Q: How does a binder grip a surface that mixes oily side chains, exposed loop backbone and charged groups? That is the problem posed by this site on an archaeal Trm112 family protein.

The target: MKRRLMEILACPIDKHYPLDLLVFEEKEEIVEGLLVCSECDRWYPISDEIPQLLPDDLRESMEDLRWLAKWKERVPERVLTSGKPFSLK

The starting nanobody: QVQLQESGGGLVQPGGSLRLSCAASGFTIAYILMYWVRQAPEKGLEWVSTINWDGSRSLYKDSVKGRFTVSRDNAKNTLYLQMNSLKPEDAAQYYCAAYAFYLAINDFYRGQGTQVTVSS

A: It has to cover nonpolar patches without stranding polar groups away from water. All structures and outcomes here are computed, not measured. Edits are always to the nanobody, and numbering runs sequentially along each chain, not by an antibody scheme.

Q: Leu59 rests on target Ser47, Ile50 and Gln52, while Asn106 touches target Lys15 and makes a backbone hydrogen bond to it. With Leu59Tyr + Asn106Ala, would binding suffer?

A: Yes, predicted binding suffers. No reliable bound arrangement emerges, so contacts cannot explain why.

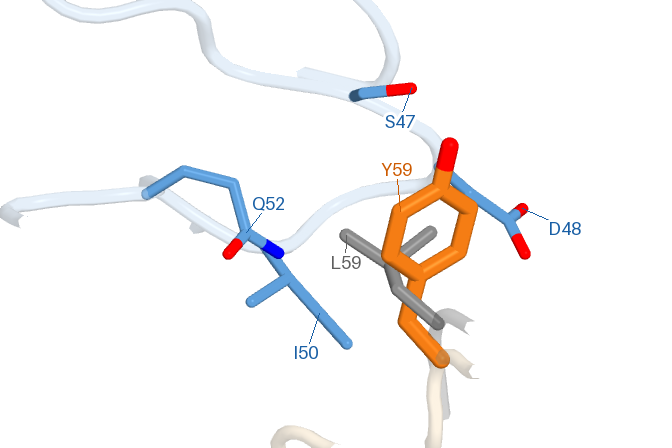
Leu59Tyr, with the old side chain gray, the new one orange, and target Ser47, Asp48, Ile50 and Gln52 blue. These views use one predicted model apiece and draw its polar contacts as dashes; the text goes by what most predictions agree on, which may be fewer bonds.

Q: Trp53 lies against target Leu5. Which direction does binding move with Trp53Phe + Leu59Tyr?

A: Downward, in the prediction, again with uncertain placement. Suspicion falls on the shared Tyr59.

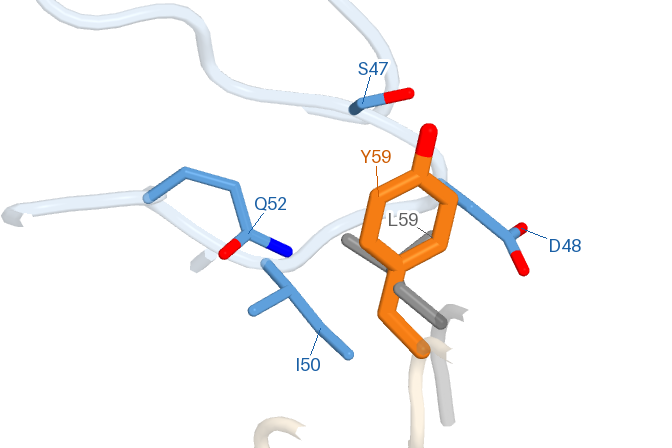
Leu59Tyr beside target Ser47, Asp48, Ile50 and Gln52.

Q: Should Asn106Ala alone, next to target Lys15, be avoided?

A: No, it greatly boosts predicted binding and becomes the baseline. Ala106 keeps the backbone bond and adds contact with target Ala10, suggesting that a nonpolar side chain suits this spot. That also implicates Tyr59 in their earlier pairing.

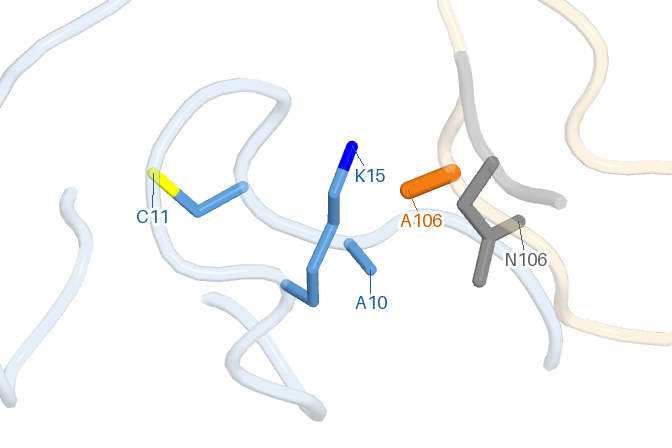
Asn106Ala with target Ala10, Cys11 and Lys15.

Q: Ile32 has no lasting contact, while Tyr99 hydrogen-bonds to the target's Ala10 backbone and touches its Pro12 and Leu53. Would binding suffer with Ile32Ser + Tyr99Met?

A: No, modelled binding improves greatly, and both edits join the baseline. Ser32 stays out of steady contact, and Met99 sits on target Pro12. Binder Tyr35 gains a hydrogen bond to the target's Leu53 backbone. Flexible methionine may let its neighbours settle, though this variant cannot separate the edits.

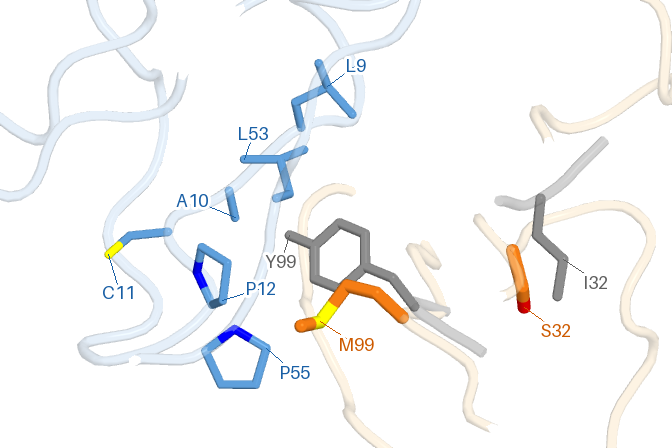
Tyr99Met + Ile32Ser with target Ala10, Pro12, Leu53 and Pro55.

Q: Trp53 now touches target Leu5, Leu9 and Pro51, and Ala100 has no steady partner. Which way does binding move with Trp53Phe + Ala100Asn?

A: Upward, as computed, so the baseline takes both. Phe53 meets target Leu5 and Ile8, while Asn100 finds no partner. The smaller ring may fit that helix better, but either edit could be responsible.

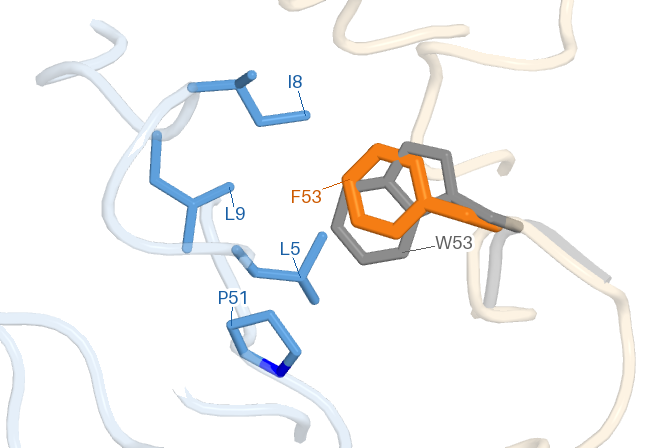
Trp53Phe with target Leu5, Ile8, Leu9 and Pro51.

Q: Leu59 now contacts target Ile50 and Gln52. Should Leu59Phe be avoided?

A: Yes, predicted binding drops. Phe59 trades both partners for target Ser47, so a flat ring probably fits less well than branched leucine.

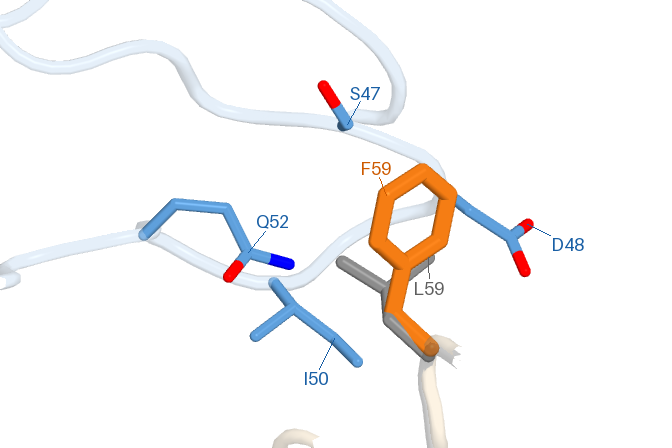
Leu59Phe with target Ser47, Asp48, Ile50 and Gln52.

Q: Phe108 covers target Pro55 and Leu58. If Phe108Val were made, would binding suffer?

A: Yes, it is expected to. Val108 only grazes target Pro12 and Pro55, and seems too short to cover this oily patch.

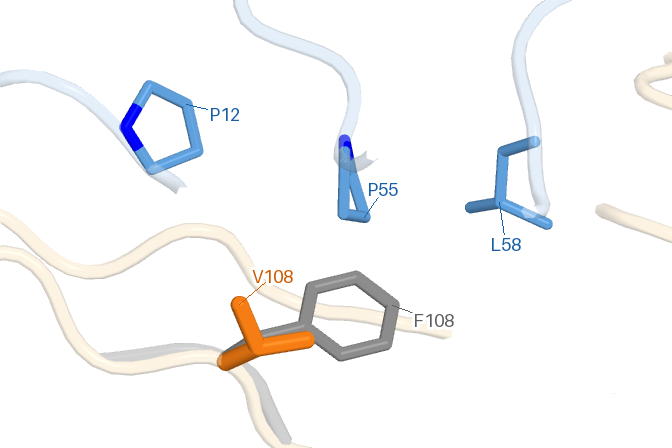
Phe108Val with target Pro12, Pro55 and Leu58.

Q: Leu33 touches target Pro51 and Leu53. Arg57 lies along target Glu49 and Ile50, forming a salt bridge with the glutamate. Where does binding go with Leu33Pro + Arg57Lys?

A: Sharply downward, by prediction. Pro33 loses its hold, while Lys57 moves the bridge to target Asp48. Lost packing or proline's backbone constraint is a plausible cause, though neither edit is isolated.

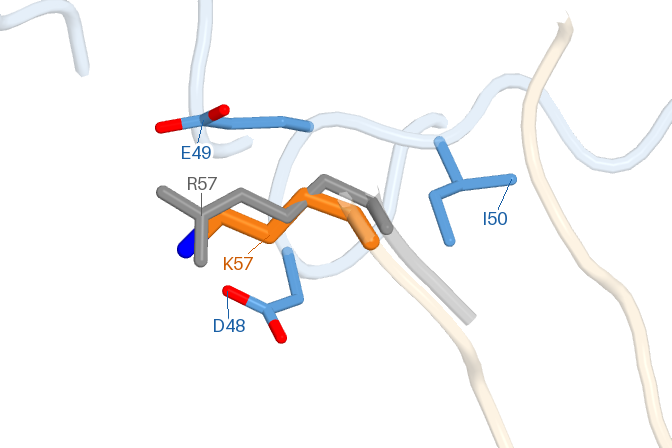
Arg57Lys with target Asp48, Glu49 and Ile50.

Q: Ala106 meets target Ala10 and Lys15, and Phe108 meets target Pro55 and Leu58. Should Ala106Val + Phe108Trp be avoided?

A: Not necessarily; the pair is predicted to be about neutral, and the baseline stays. Val106 adds packing against target Pro12 and Lys15, and Trp108 keeps phenylalanine's partners. Contacts lost elsewhere may offset the gains.

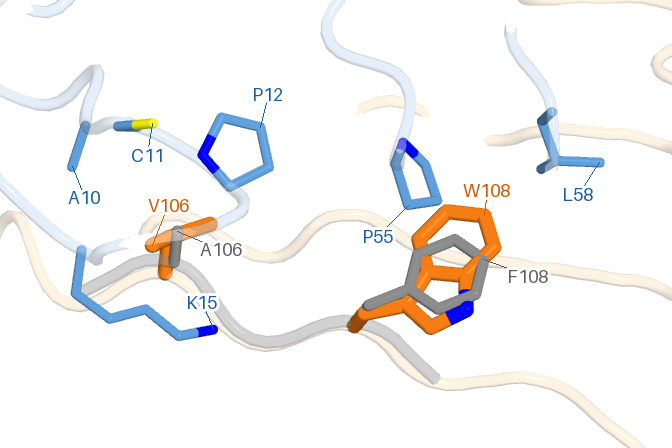
Ala106Val + Phe108Trp with target Ala10, Pro12, Lys15, Pro55 and Leu58.

Q: Met99 rests against target Pro12 and Pro55. Would binding suffer with Met99Tyr?

A: Yes, computed binding falls steeply. Tyrosine regains its bond to the target's Ala10 backbone, but binder Phe101 loses target Ala10 and Leu53. The rigid ring apparently costs more in nearby packing than its hydrogen bond repays, which supports crediting Met99 for the earlier gain.

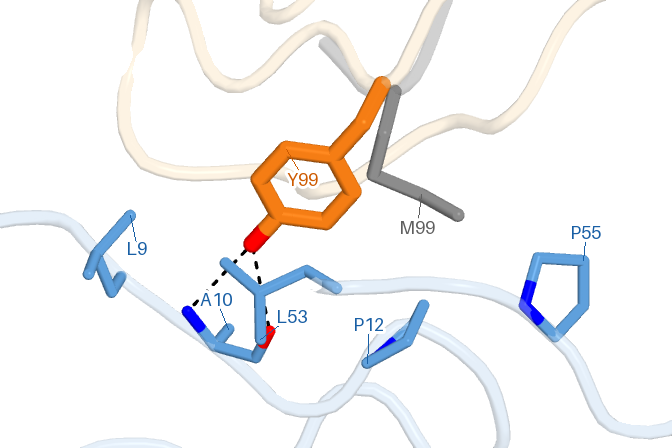
Met99Tyr with target Ala10, Pro12, Leu53 and Pro55.

Q: Ala104 nestles against target Ile8 and Tyr17, and Leu59 against target Ile50 and Gln52. Which direction does binding move with Leu59Tyr + Ala104Gly?

A: Far downward, as modelled. Tyr59 keeps target Gln52 but leaves Ile50 for Ser47 and Asp48, and Gly104 merely brushes target Ile8 and Ala10. Both edits give up nonpolar contact, so both may contribute.

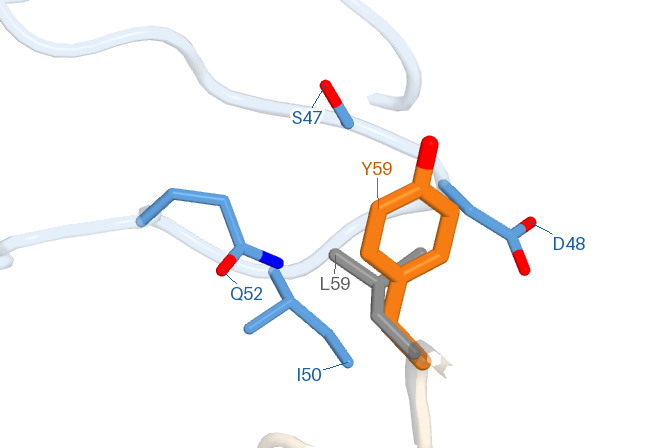
Leu59Tyr with target Ser47, Asp48, Ile50 and Gln52.

Q: Asn52 just skims target Ile50. Should Asn52Ser be avoided?

A: Not necessarily; predicted binding is about level, and the baseline is kept. Serine skims the same residue, so little seems to depend on this contact.

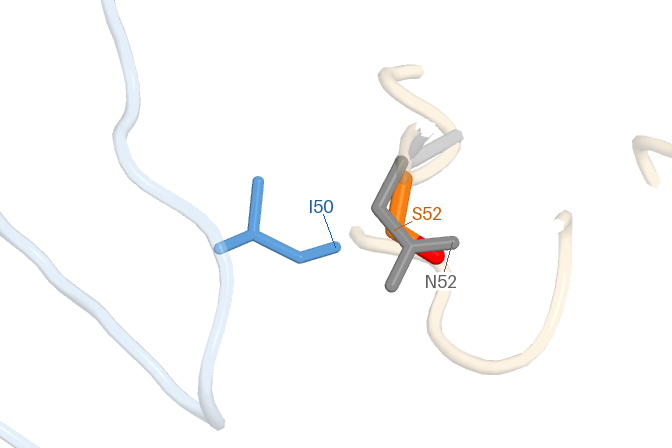
Asn52Ser beside target Ile50.

Q: Tyr35 bonds to the target's Leu53 backbone and leans on its Leu54. Would binding suffer with Tyr35Val?

A: Yes, severely, according to the prediction. Valine cannot make that hydrogen bond and hardly reaches target Leu54, which binder Trp47 also loses. Both ring and hydroxyl probably matter.

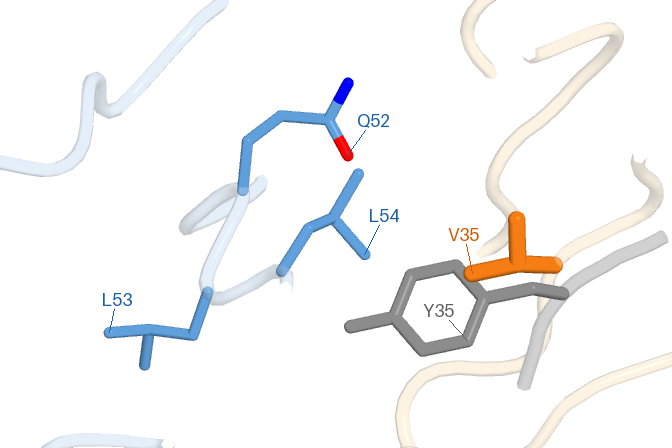
Tyr35Val with target Gln52, Leu53 and Leu54.

Q: Leu33 and Leu59 together cover the target loop from Ile50 to Leu53. Which way does binding move with Leu33Val + Leu59Tyr?

A: Steeply downward, as computed. The complex is too uncertain for contacts to explain the drop, and with Tyr59 present, valine's share is unknown.

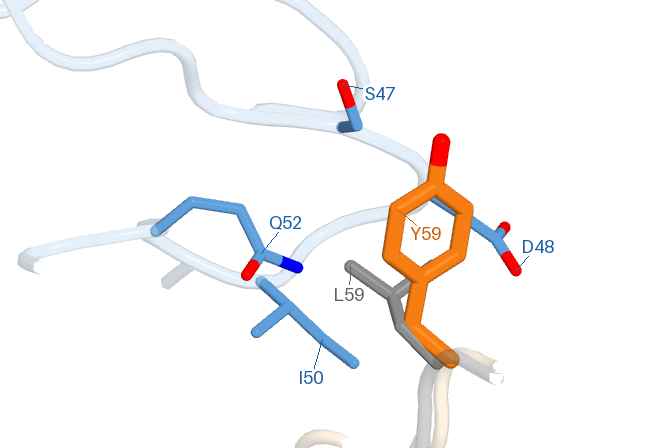
Leu59Tyr near target Ser47, Asp48, Ile50 and Gln52.

Q: Phe101 sits among target Ile8, Leu9, Ala10 and Leu53, and Met99 spans target Pro12 and Pro55. Should Met99Val + Phe101Leu be avoided?

A: Yes, expected binding drops sharply. Val99 leaves both prolines and only grazes target Leu53. Leu101 keeps target Ile8 and Leu9 but exchanges Ala10 and Leu53 for Leu5. The smaller pair likely underfills the interface.

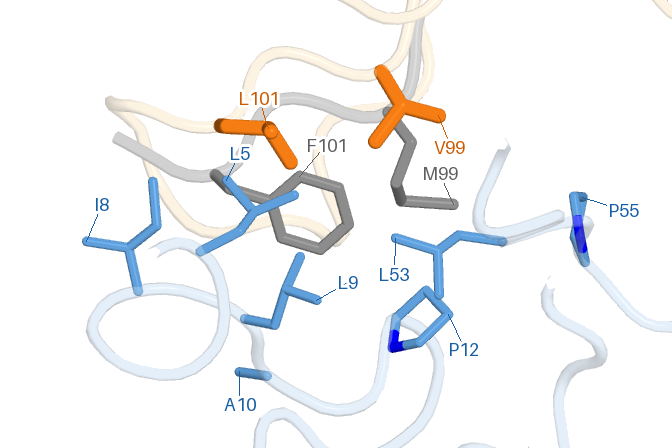
Met99Val + Phe101Leu with target Leu5, Ile8, Leu9, Pro12, Leu53 and Pro55.

Q: Phe53 covers target Leu5 and Ile8, and Phe101 links that helix to target Leu53. Would binding suffer with Phe53His + Phe101Thr?

A: Yes, the predicted loss is large. His53 retains only target Leu5, and Thr101 only target Ile8 and Leu9. Smaller, more polar groups presumably suit this greasy surface poorly, though their separate effects are unknown.

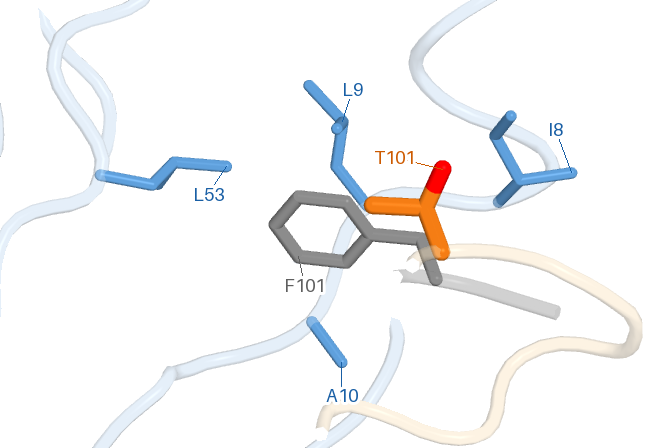
Phe101Thr with target Ile8, Leu9, Ala10 and Leu53.

Q: Thr50 touches and hydrogen-bonds to target Gln52, while Phe101 occupies its nonpolar cluster. Where does binding go with Thr50Asp + Phe101Met?

A: Downward, in the model. Met101 keeps phenylalanine's partners, and Asp50 keeps the hydrogen bond but loses the packing. Partly burying a charge may be costly, as may losing the ring.

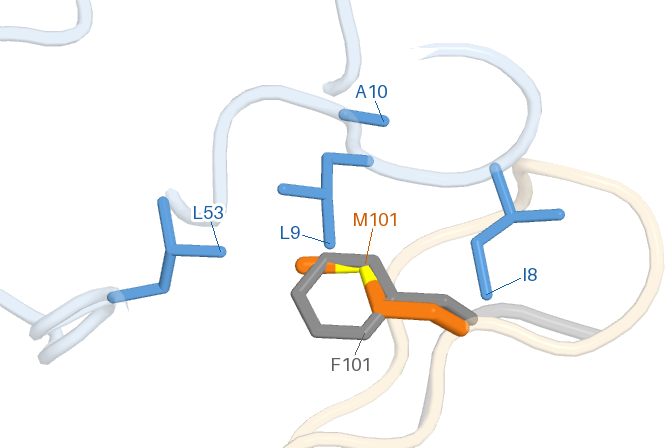
Phe101Met with target Ile8, Leu9, Ala10 and Leu53.

Q: Which design ranks highest overall?

A: The baseline carrying Ile32Ser + Trp53Phe + Tyr99Met + Ala100Asn + Asn106Ala. It is predicted to bind far better than the start, with a confidently modelled interface.

Its sequence: QVQLQESGGGLVQPGGSLRLSCAASGFTIAYSLMYWVRQAPEKGLEWVSTINFDGSRSLYKDSVKGRFTVSRDNAKNTLYLQMNSLKPEDAAQYYCAAMNFYLAIADFYRGQGTQVTVSS

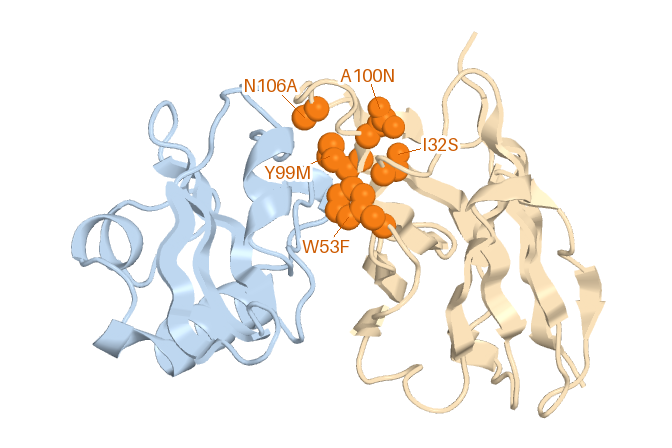
The whole final complex, with the target pale blue, the binder pale orange and side chains differing from the start as orange spheres.

Q: What does this target want from a binder?

A: The predictions favor closely fitted nonpolar packing. Single edits support flexible Met99 against the target's prolines, nonpolar Ala106 by its Ala10, aliphatic Leu59 on its Ile50, a large ring at 108 over its Pro55 and Leu58, and Tyr35 reaching its Leu53 backbone. Paired edits suggest, less firmly, keeping Leu33, Phe53, Phe101, Ala104 and uncharged Thr50.

On the binder, the predictions disfavor rings at 59, tyrosine at 99, asparagine at 106, and shrinking 35 or 108 to valine. An extra hydrogen bond is not expected to help if it disturbs the packing around it.